# Fitting a two-helix minibinder to a 2Fe-2S domain

The starting design is a 63-residue minibinder that sets two arginine-rich helices against its target, a 2Fe-2S iron-sulfur cluster binding domain from Pseudomonadota. All structures and binding outcomes here are model predictions, not laboratory results.

Target: MPKLVVTNREGETSEIDVENGLTVMEAIRDNGFDELLALCGGCCSCATCHIYVDGSETAGMSEMSEDEDDLLESSDHRKETSRLSCQVPLTPELDGLKVTIAPED

Starting design: PSLREIKRMRRRVLREMERALERPGLSPRERERIRRHYNAIFRRLRLMVREWRRRERARAAAQ

Computed backbone of the complex, before any changes:
Amino acid sequence: MPKLVVTNREGETSEIDVENGLTVMEAIRDNGFDELLALCGGCCSCATCHIYVDGSETAGMSEMSEDEDDLLESSDHRKETSRLSCQVPLTPELDGLKVTIAPED
Amino acid sequence: PSLREIKRMRRRVLREMERALERPGLSPRERERIRRHYNAIFRRLRLMVREWRRRERARAAAQ
């Protein structure tokens, strides 16, 4: 049973139980973190699902597509660790993944 | 357009979409129509970023 560690914009960290097959965006939203807006519904168009991936254990994480890369470039808060959470499927290899919800643009 | 201009357009479109989706009484069909409308605009903005990056790479290579 994989876990996701989410730090919100206030710096509060929560550990949530997640199901394989969901994206990180879906897991965060299903657990009541409404500040992750995901206005476009996760179709890699609006970047409101922006997170930072903390830590070094990213083996098995989906590769960033050109679309995701370009969309992140339109954000004022992009970092080296930025991902769009709708583009990161949860897998058993990502158990314990730590993410931080990025500031609003 | 410059990258700064594209970012400004994106912020404006985000505010417009958020306002449209906050309207009371929206049916699921109306909500989906609003999402499709704005997702098309965001797709265009994403392509503008791609073109801007292509031009920047070409400019840098010419140095």

The binder's first helix reaches target S74, D76 and D105, and meets the loop at target L39. Its second runs from that cysteine-rich loop to an acidic helix spanning target E66 to S74. Each round alters the running best, initially this design, and is compared with it.

## Round 1

Q: Binder R35 hydrogen-bonds to the backbone of target L39, and binder R46 to that of target C44 while pairing with D67. What does R35E+R46H do?

A: It ranks lower, with no reliable placement on the target. Losing positive charge beside an acidic surface may contribute.

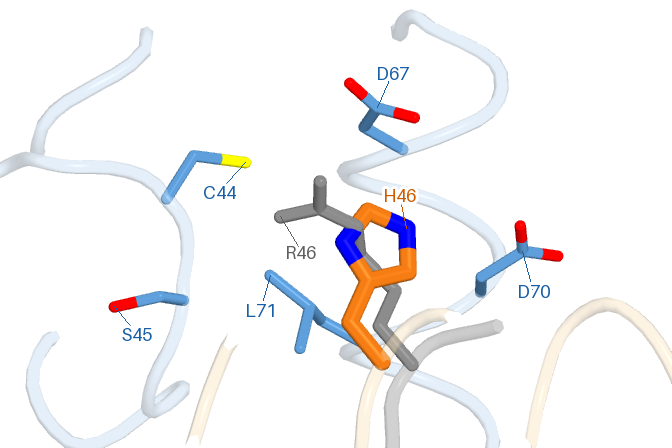
R46H near target C44, D67 and D70, with the old side chain gray, the new one orange and target residues blue. In every panel, a dashed line is a polar contact in that particular model; the text goes by what most predictions agree on, which may be fewer bonds.

## Round 2

Q: Binder E18 sits near the like-charged target E104, and binder R46 still pairs with target D67. How does E18R+R46V fare?

A: It ranks higher and becomes the running best. R18 forms a salt bridge with target E104 and touches L37, while V46 nestles against target D70 and L71. Turning repulsion into attraction plausibly helps, as may the compact valine, but their shares are unknown.

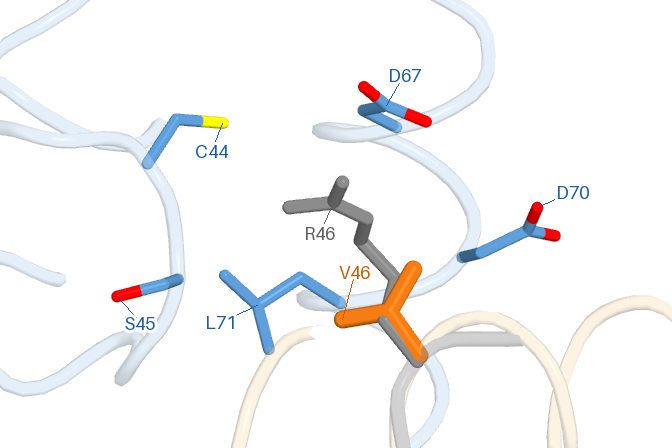
R46V near target D67, D70 and L71.

## Round 3

Q: Binder M17 rests on target L39. Binder R53 pairs with target D69, D70 and E73 and hydrogen-bonds to the D69 backbone. What about M17L+R53K?

A: The pair ranks lower. L17 still meets target L39, but K53 loses the backbone bond and the E73 salt bridge, and binder R18 leaves target L37. Lysine may span these acids less well than arginine's broad tip.

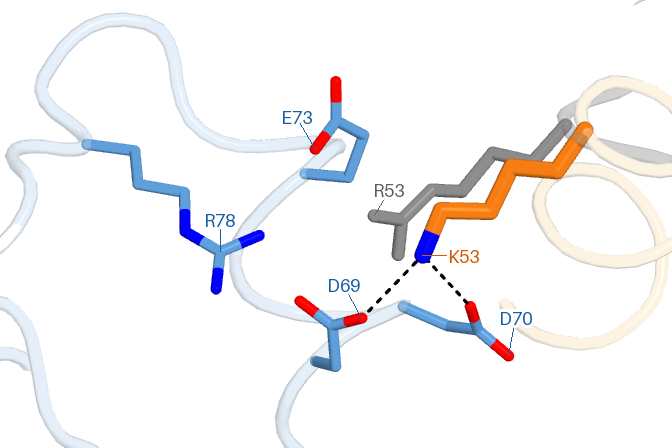
R53K near target D69, D70 and E73.

## Round 4

Q: Binder R50 forms salt bridges with target E66, D67 and D70, beside those made by binder R53. Where does R50E+R53S land?

A: Far lower, and the model cannot settle on a bound arrangement. Removing both positive charges and adding an acid probably sets the binder against the acidic helix.

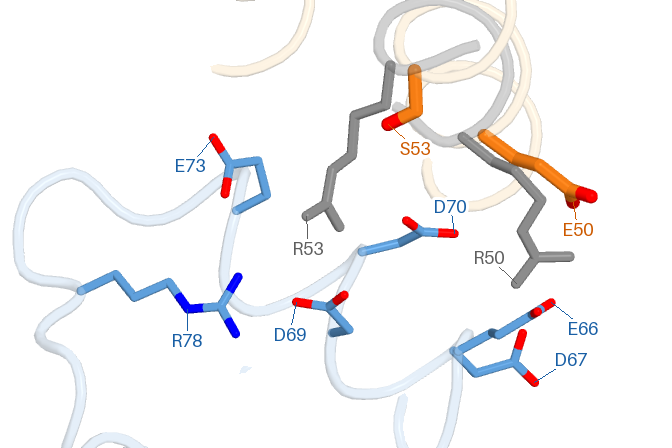
R50E and R53S near target E66, D67, D69, D70 and E73.

## Round 5

Q: Binder V46 touches target D70 and L71, and binder R50 pairs with the nearby acids. What follows from V46I+R50L?

A: The design ranks far lower, its position uncertain. Leucine cannot form salt bridges, a likely cost that obscures any effect of the isoleucine.

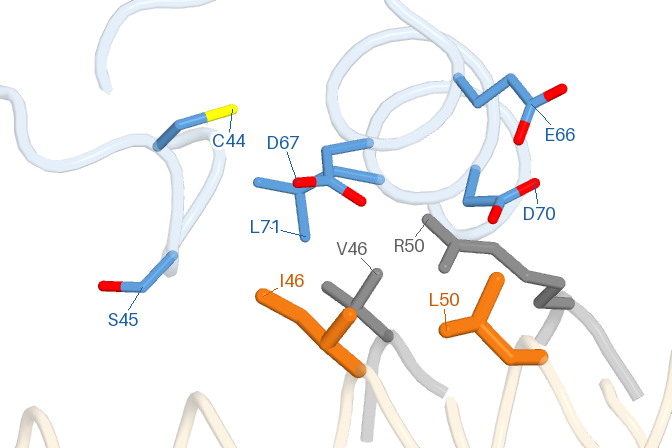
V46I and R50L near target E66, D67, D70 and L71.

## Round 6

Q: Binder V46 lies against target D70 and L71, and binder R53 bridges to target D69, D70 and E73. How does V46E+R53K compare?

A: It ranks far lower, with no dependable complex. Glutamate next to target D70 would be expected to repel it, though the lysine may also cost something.

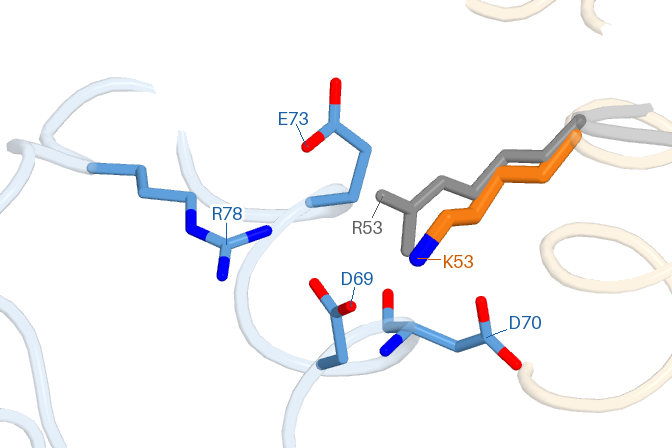
R53K near target D69, D70 and E73, with the variant laid onto the earlier design's pose.

## Round 7

Q: Binder L3 only grazes target E73, while binder R11 pairs with target D76 and touches D105. What comes of L3R+R11Y?

A: This variant ranks far lower and is not docked with confidence. Tyrosine cannot replace the charge pairing with D76, and an arginine at position 3 apparently does not compensate.

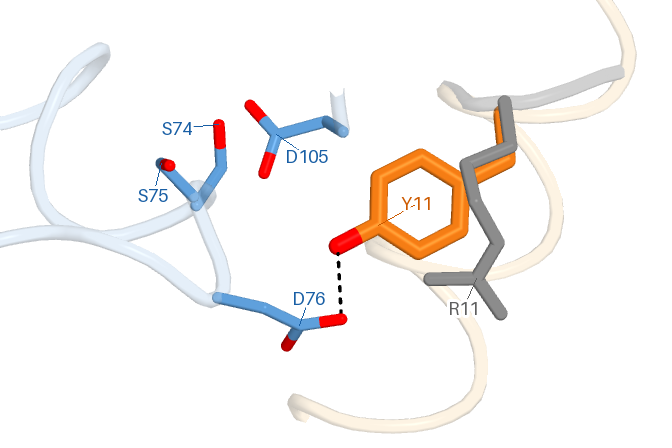
R11Y near target D76 and D105.

## Round 8

Q: Binder K7 touches target S74 and pairs with D76. Binder R10 hydrogen-bonds to the target C46 backbone and pairs with D105. What does K7R+R10F bring?

A: It ranks higher, and both swaps carry forward. R7 keeps lysine's contacts and adds a salt bridge and backbone hydrogen bond to target E73. F10 lies against target L71 and S74, while binder N39 loses its hydrogen bond to target S45. Arginine's wider reach and the ring's nonpolar contact may together outweigh the lost polar bonds.

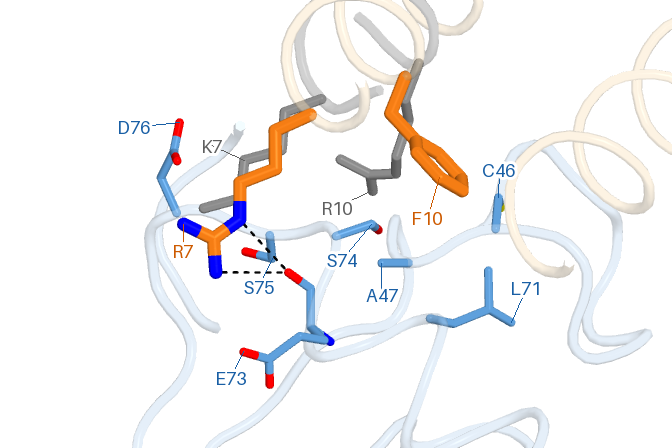
K7R and R10F near target L71, E73, S74 and D76.

## Round 9

Q: Binder R35 bonds to the target L39 backbone and touches G41, and binder V46 meets target D70 and L71. What happens with R35Y+V46Y?

A: The result ranks far lower, without a trustworthy placement. A rigid ring might crowd the valine's site or miss the arginine's backbone bond.

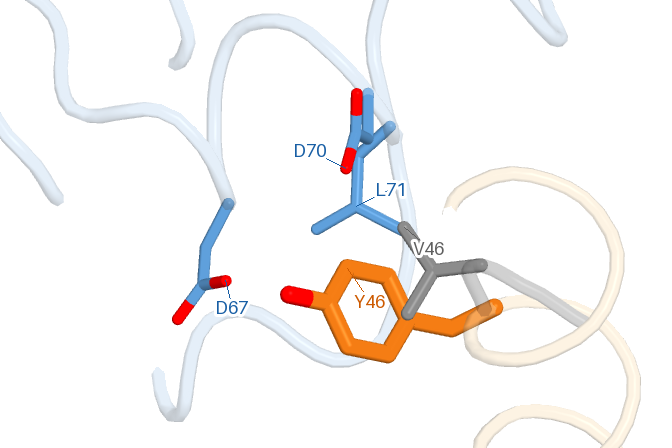
V46Y near target D67, D70 and L71.

## Round 10

Q: Binder R7 pairs with target E73 and D76, and binder R53 with target D69 and D70. How does R7I+R53K rank?

A: Far lower, and how it sits is unresolved. Isoleucine offers neither charge nor a side-chain hydrogen bond, which probably adds to any cost of the lysine.

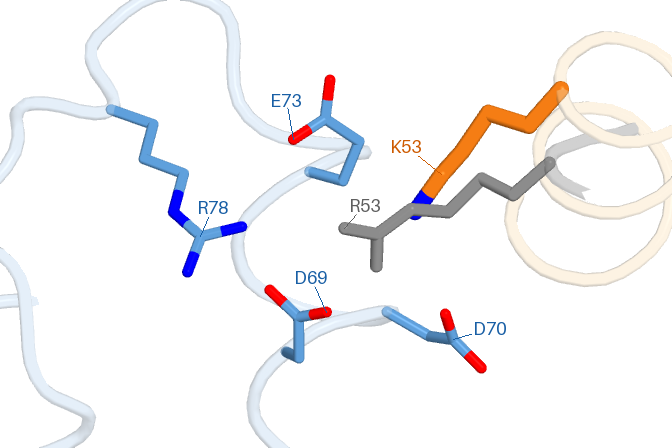
R53K near target D69, D70 and E73.

## Round 11

Q: Binder N39 touches target C40 and S45 and bonds to the C40 backbone. Binder R50 pairs with target E66, D67 and D70. What about N39L+R50Y?

A: No convincing complex emerges, and the design ranks far lower. The lost charge at position 50 is again a suspect, though leucine could also fit the loop poorly.

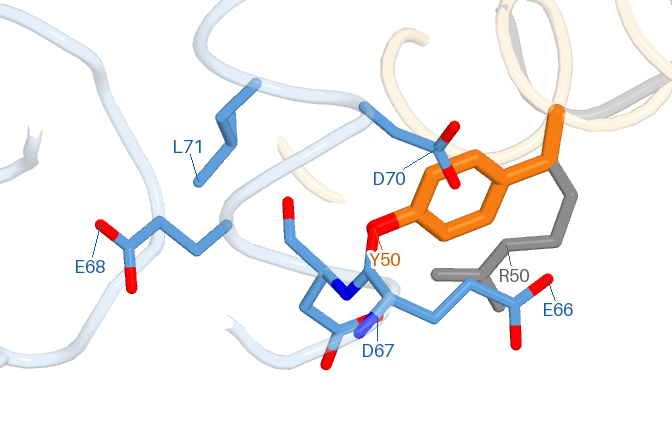
R50Y near target E66, D67 and D70, with the variant laid onto the earlier design's pose.

## Round 12

Q: Binder F10 rests against target L71 and S74, and binder R50 faces the acidic helix. Where does F10W+R50Q fall?

A: It ranks far lower, with its docking in doubt. Glutamine is polar but neutral, so hydrogen bonding alone may not suffice at position 50. Tryptophan's larger ring cannot be judged separately.

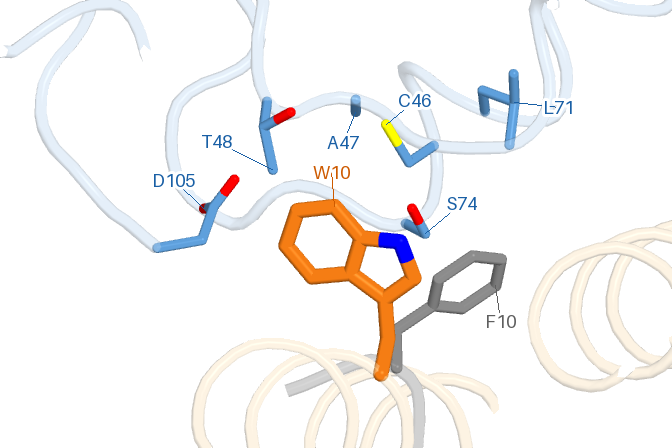
F10W near target C46, L71 and S74.

## Round 13

Q: Binder R35 holds the target L39 backbone, and binder R50 pairs with target E66, D67 and D70. What does R35E+R50I give?

A: A design that ranks far lower and has no well-defined position. Glutamate cannot donate the backbone hydrogen bond and isoleucine cannot pair with acids, so both ends of the second helix probably lose their hold.

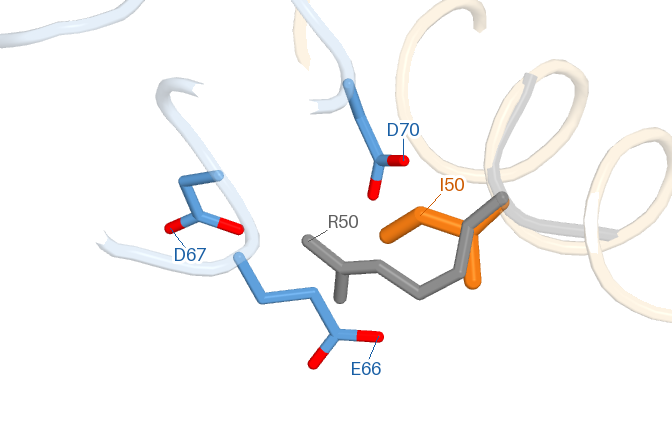
R50I near target E66, D67 and D70, with the variant laid onto the earlier design's pose.

## Round 14

Q: Binder M17 touches target L39, and binder R53 pairs with target D69 and D70 and leans on E73. How does M17L+R53K fare with R7 and F10 present?

A: It ranks lower again. L17 keeps its contact and K53 its salt bridges, but K53 no longer touches target E73. The shorter side chain may explain this, although the leucine could contribute.

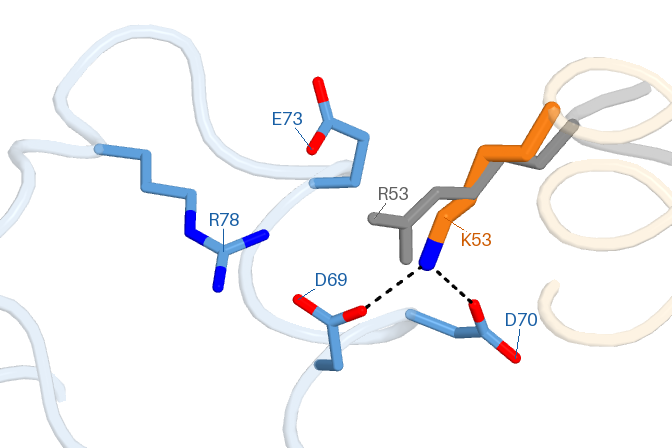
R53K near target D69, D70 and E73.

## Round 15

Q: Binder L3 skims target E73, and binder V46 sits against target D70 and L71. What is the effect of L3I+V46A?

A: The pair ranks far lower. I3 remains peripheral, while A46 keeps target L71 but loses D70. Alanine may underfill the site, though this small contact change hardly explains so large a drop.

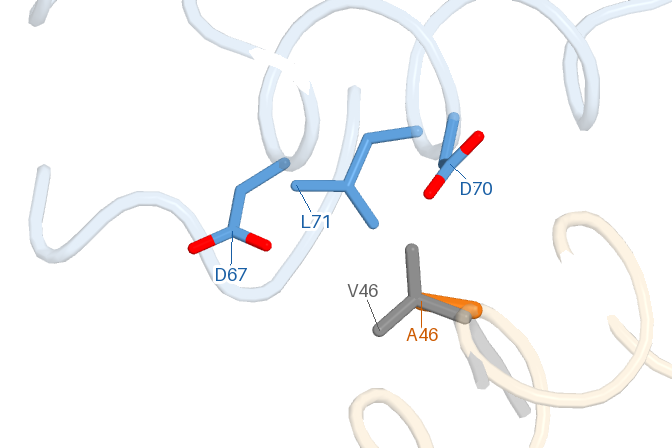
V46A near target D70 and L71.

## Round 16

Q: Binder N39 bonds to the target C40 backbone and touches S45, while binder V49 contacts target D70 and E73. How does N39A+V49L compare?

A: It ranks higher and takes over as the running best. A39 only brushes target S45, and L49 meets target E73 and S74. Binder R53 regains its salt bridge to target E73, while binder F10 loses target L71. Leucine's longer reach may improve the fit, and the asparagine's bond seems dispensable here.

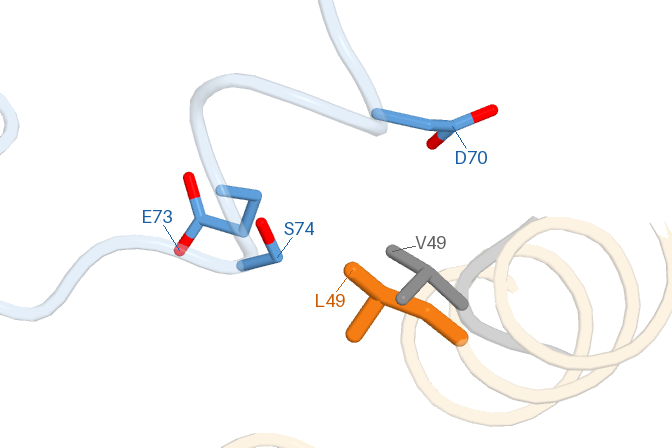
V49L near target D70, E73 and S74.

## Round 17

Q: Binder L14 lies against target T48, and binder E32 has no lasting target contact. What does L14T+E32A do?

A: It ranks higher, and both swaps stay. T14 lightly touches target L39 and T48, and A32 remains out of contact. The contacts do not explain the gain, though shedding a negative charge might help near an acidic target.

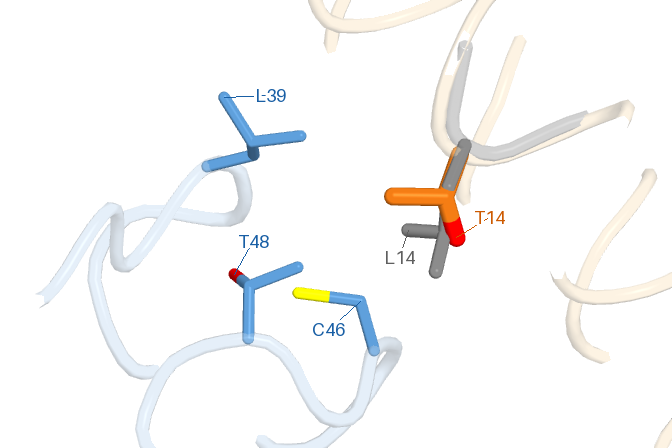
L14T near target L39, C46 and T48.

## What the target wants

The overall best carries K7R+R10F+L14T+E18R+E32A+N39A+R46V+V49L. It ranks far higher than the start, with a confidently predicted interface.

Final design: PSLREIRRMFRRVTREMRRALERPGLSPRERARIRRHYAAIFRRLVLMLREWRRRERARAAAQ

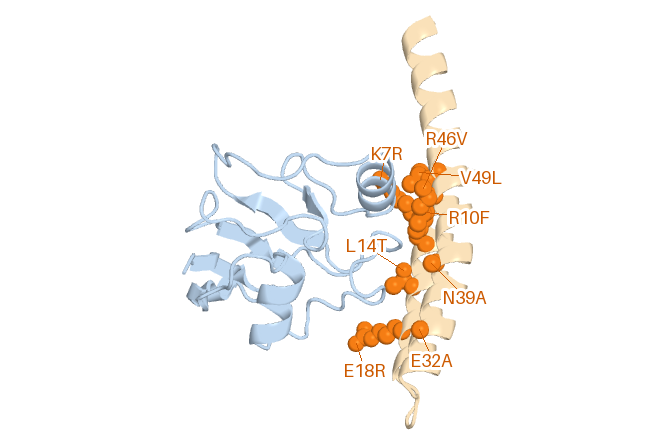
The final complex, with the target pale blue, the binder pale orange and side chains that differ from the start as orange spheres.

The predictions favor arginines facing the target's acids: binder R7 and R11 at target D76, R18 at target E104, and R43, R50 and R53 along the acidic helix. Binder R35 supplies a hydrogen bond to the target L39 backbone.

Between these, they favor fitted nonpolar side chains. Binder M17 and L21 cover target L39, F42 meets target S45 and C46, F10 and L49 meet target S74, and V46 lies against target D70 and L71. Small residues are accepted at binder positions 14 and 39.

Because every swap has a partner, individual effects remain inferences. Still, the predictions argue against removing the positive charge at binder positions 7, 11, 35 or 50, against lysine in place of R53, and against trading V46 for something acidic, bulkier or smaller.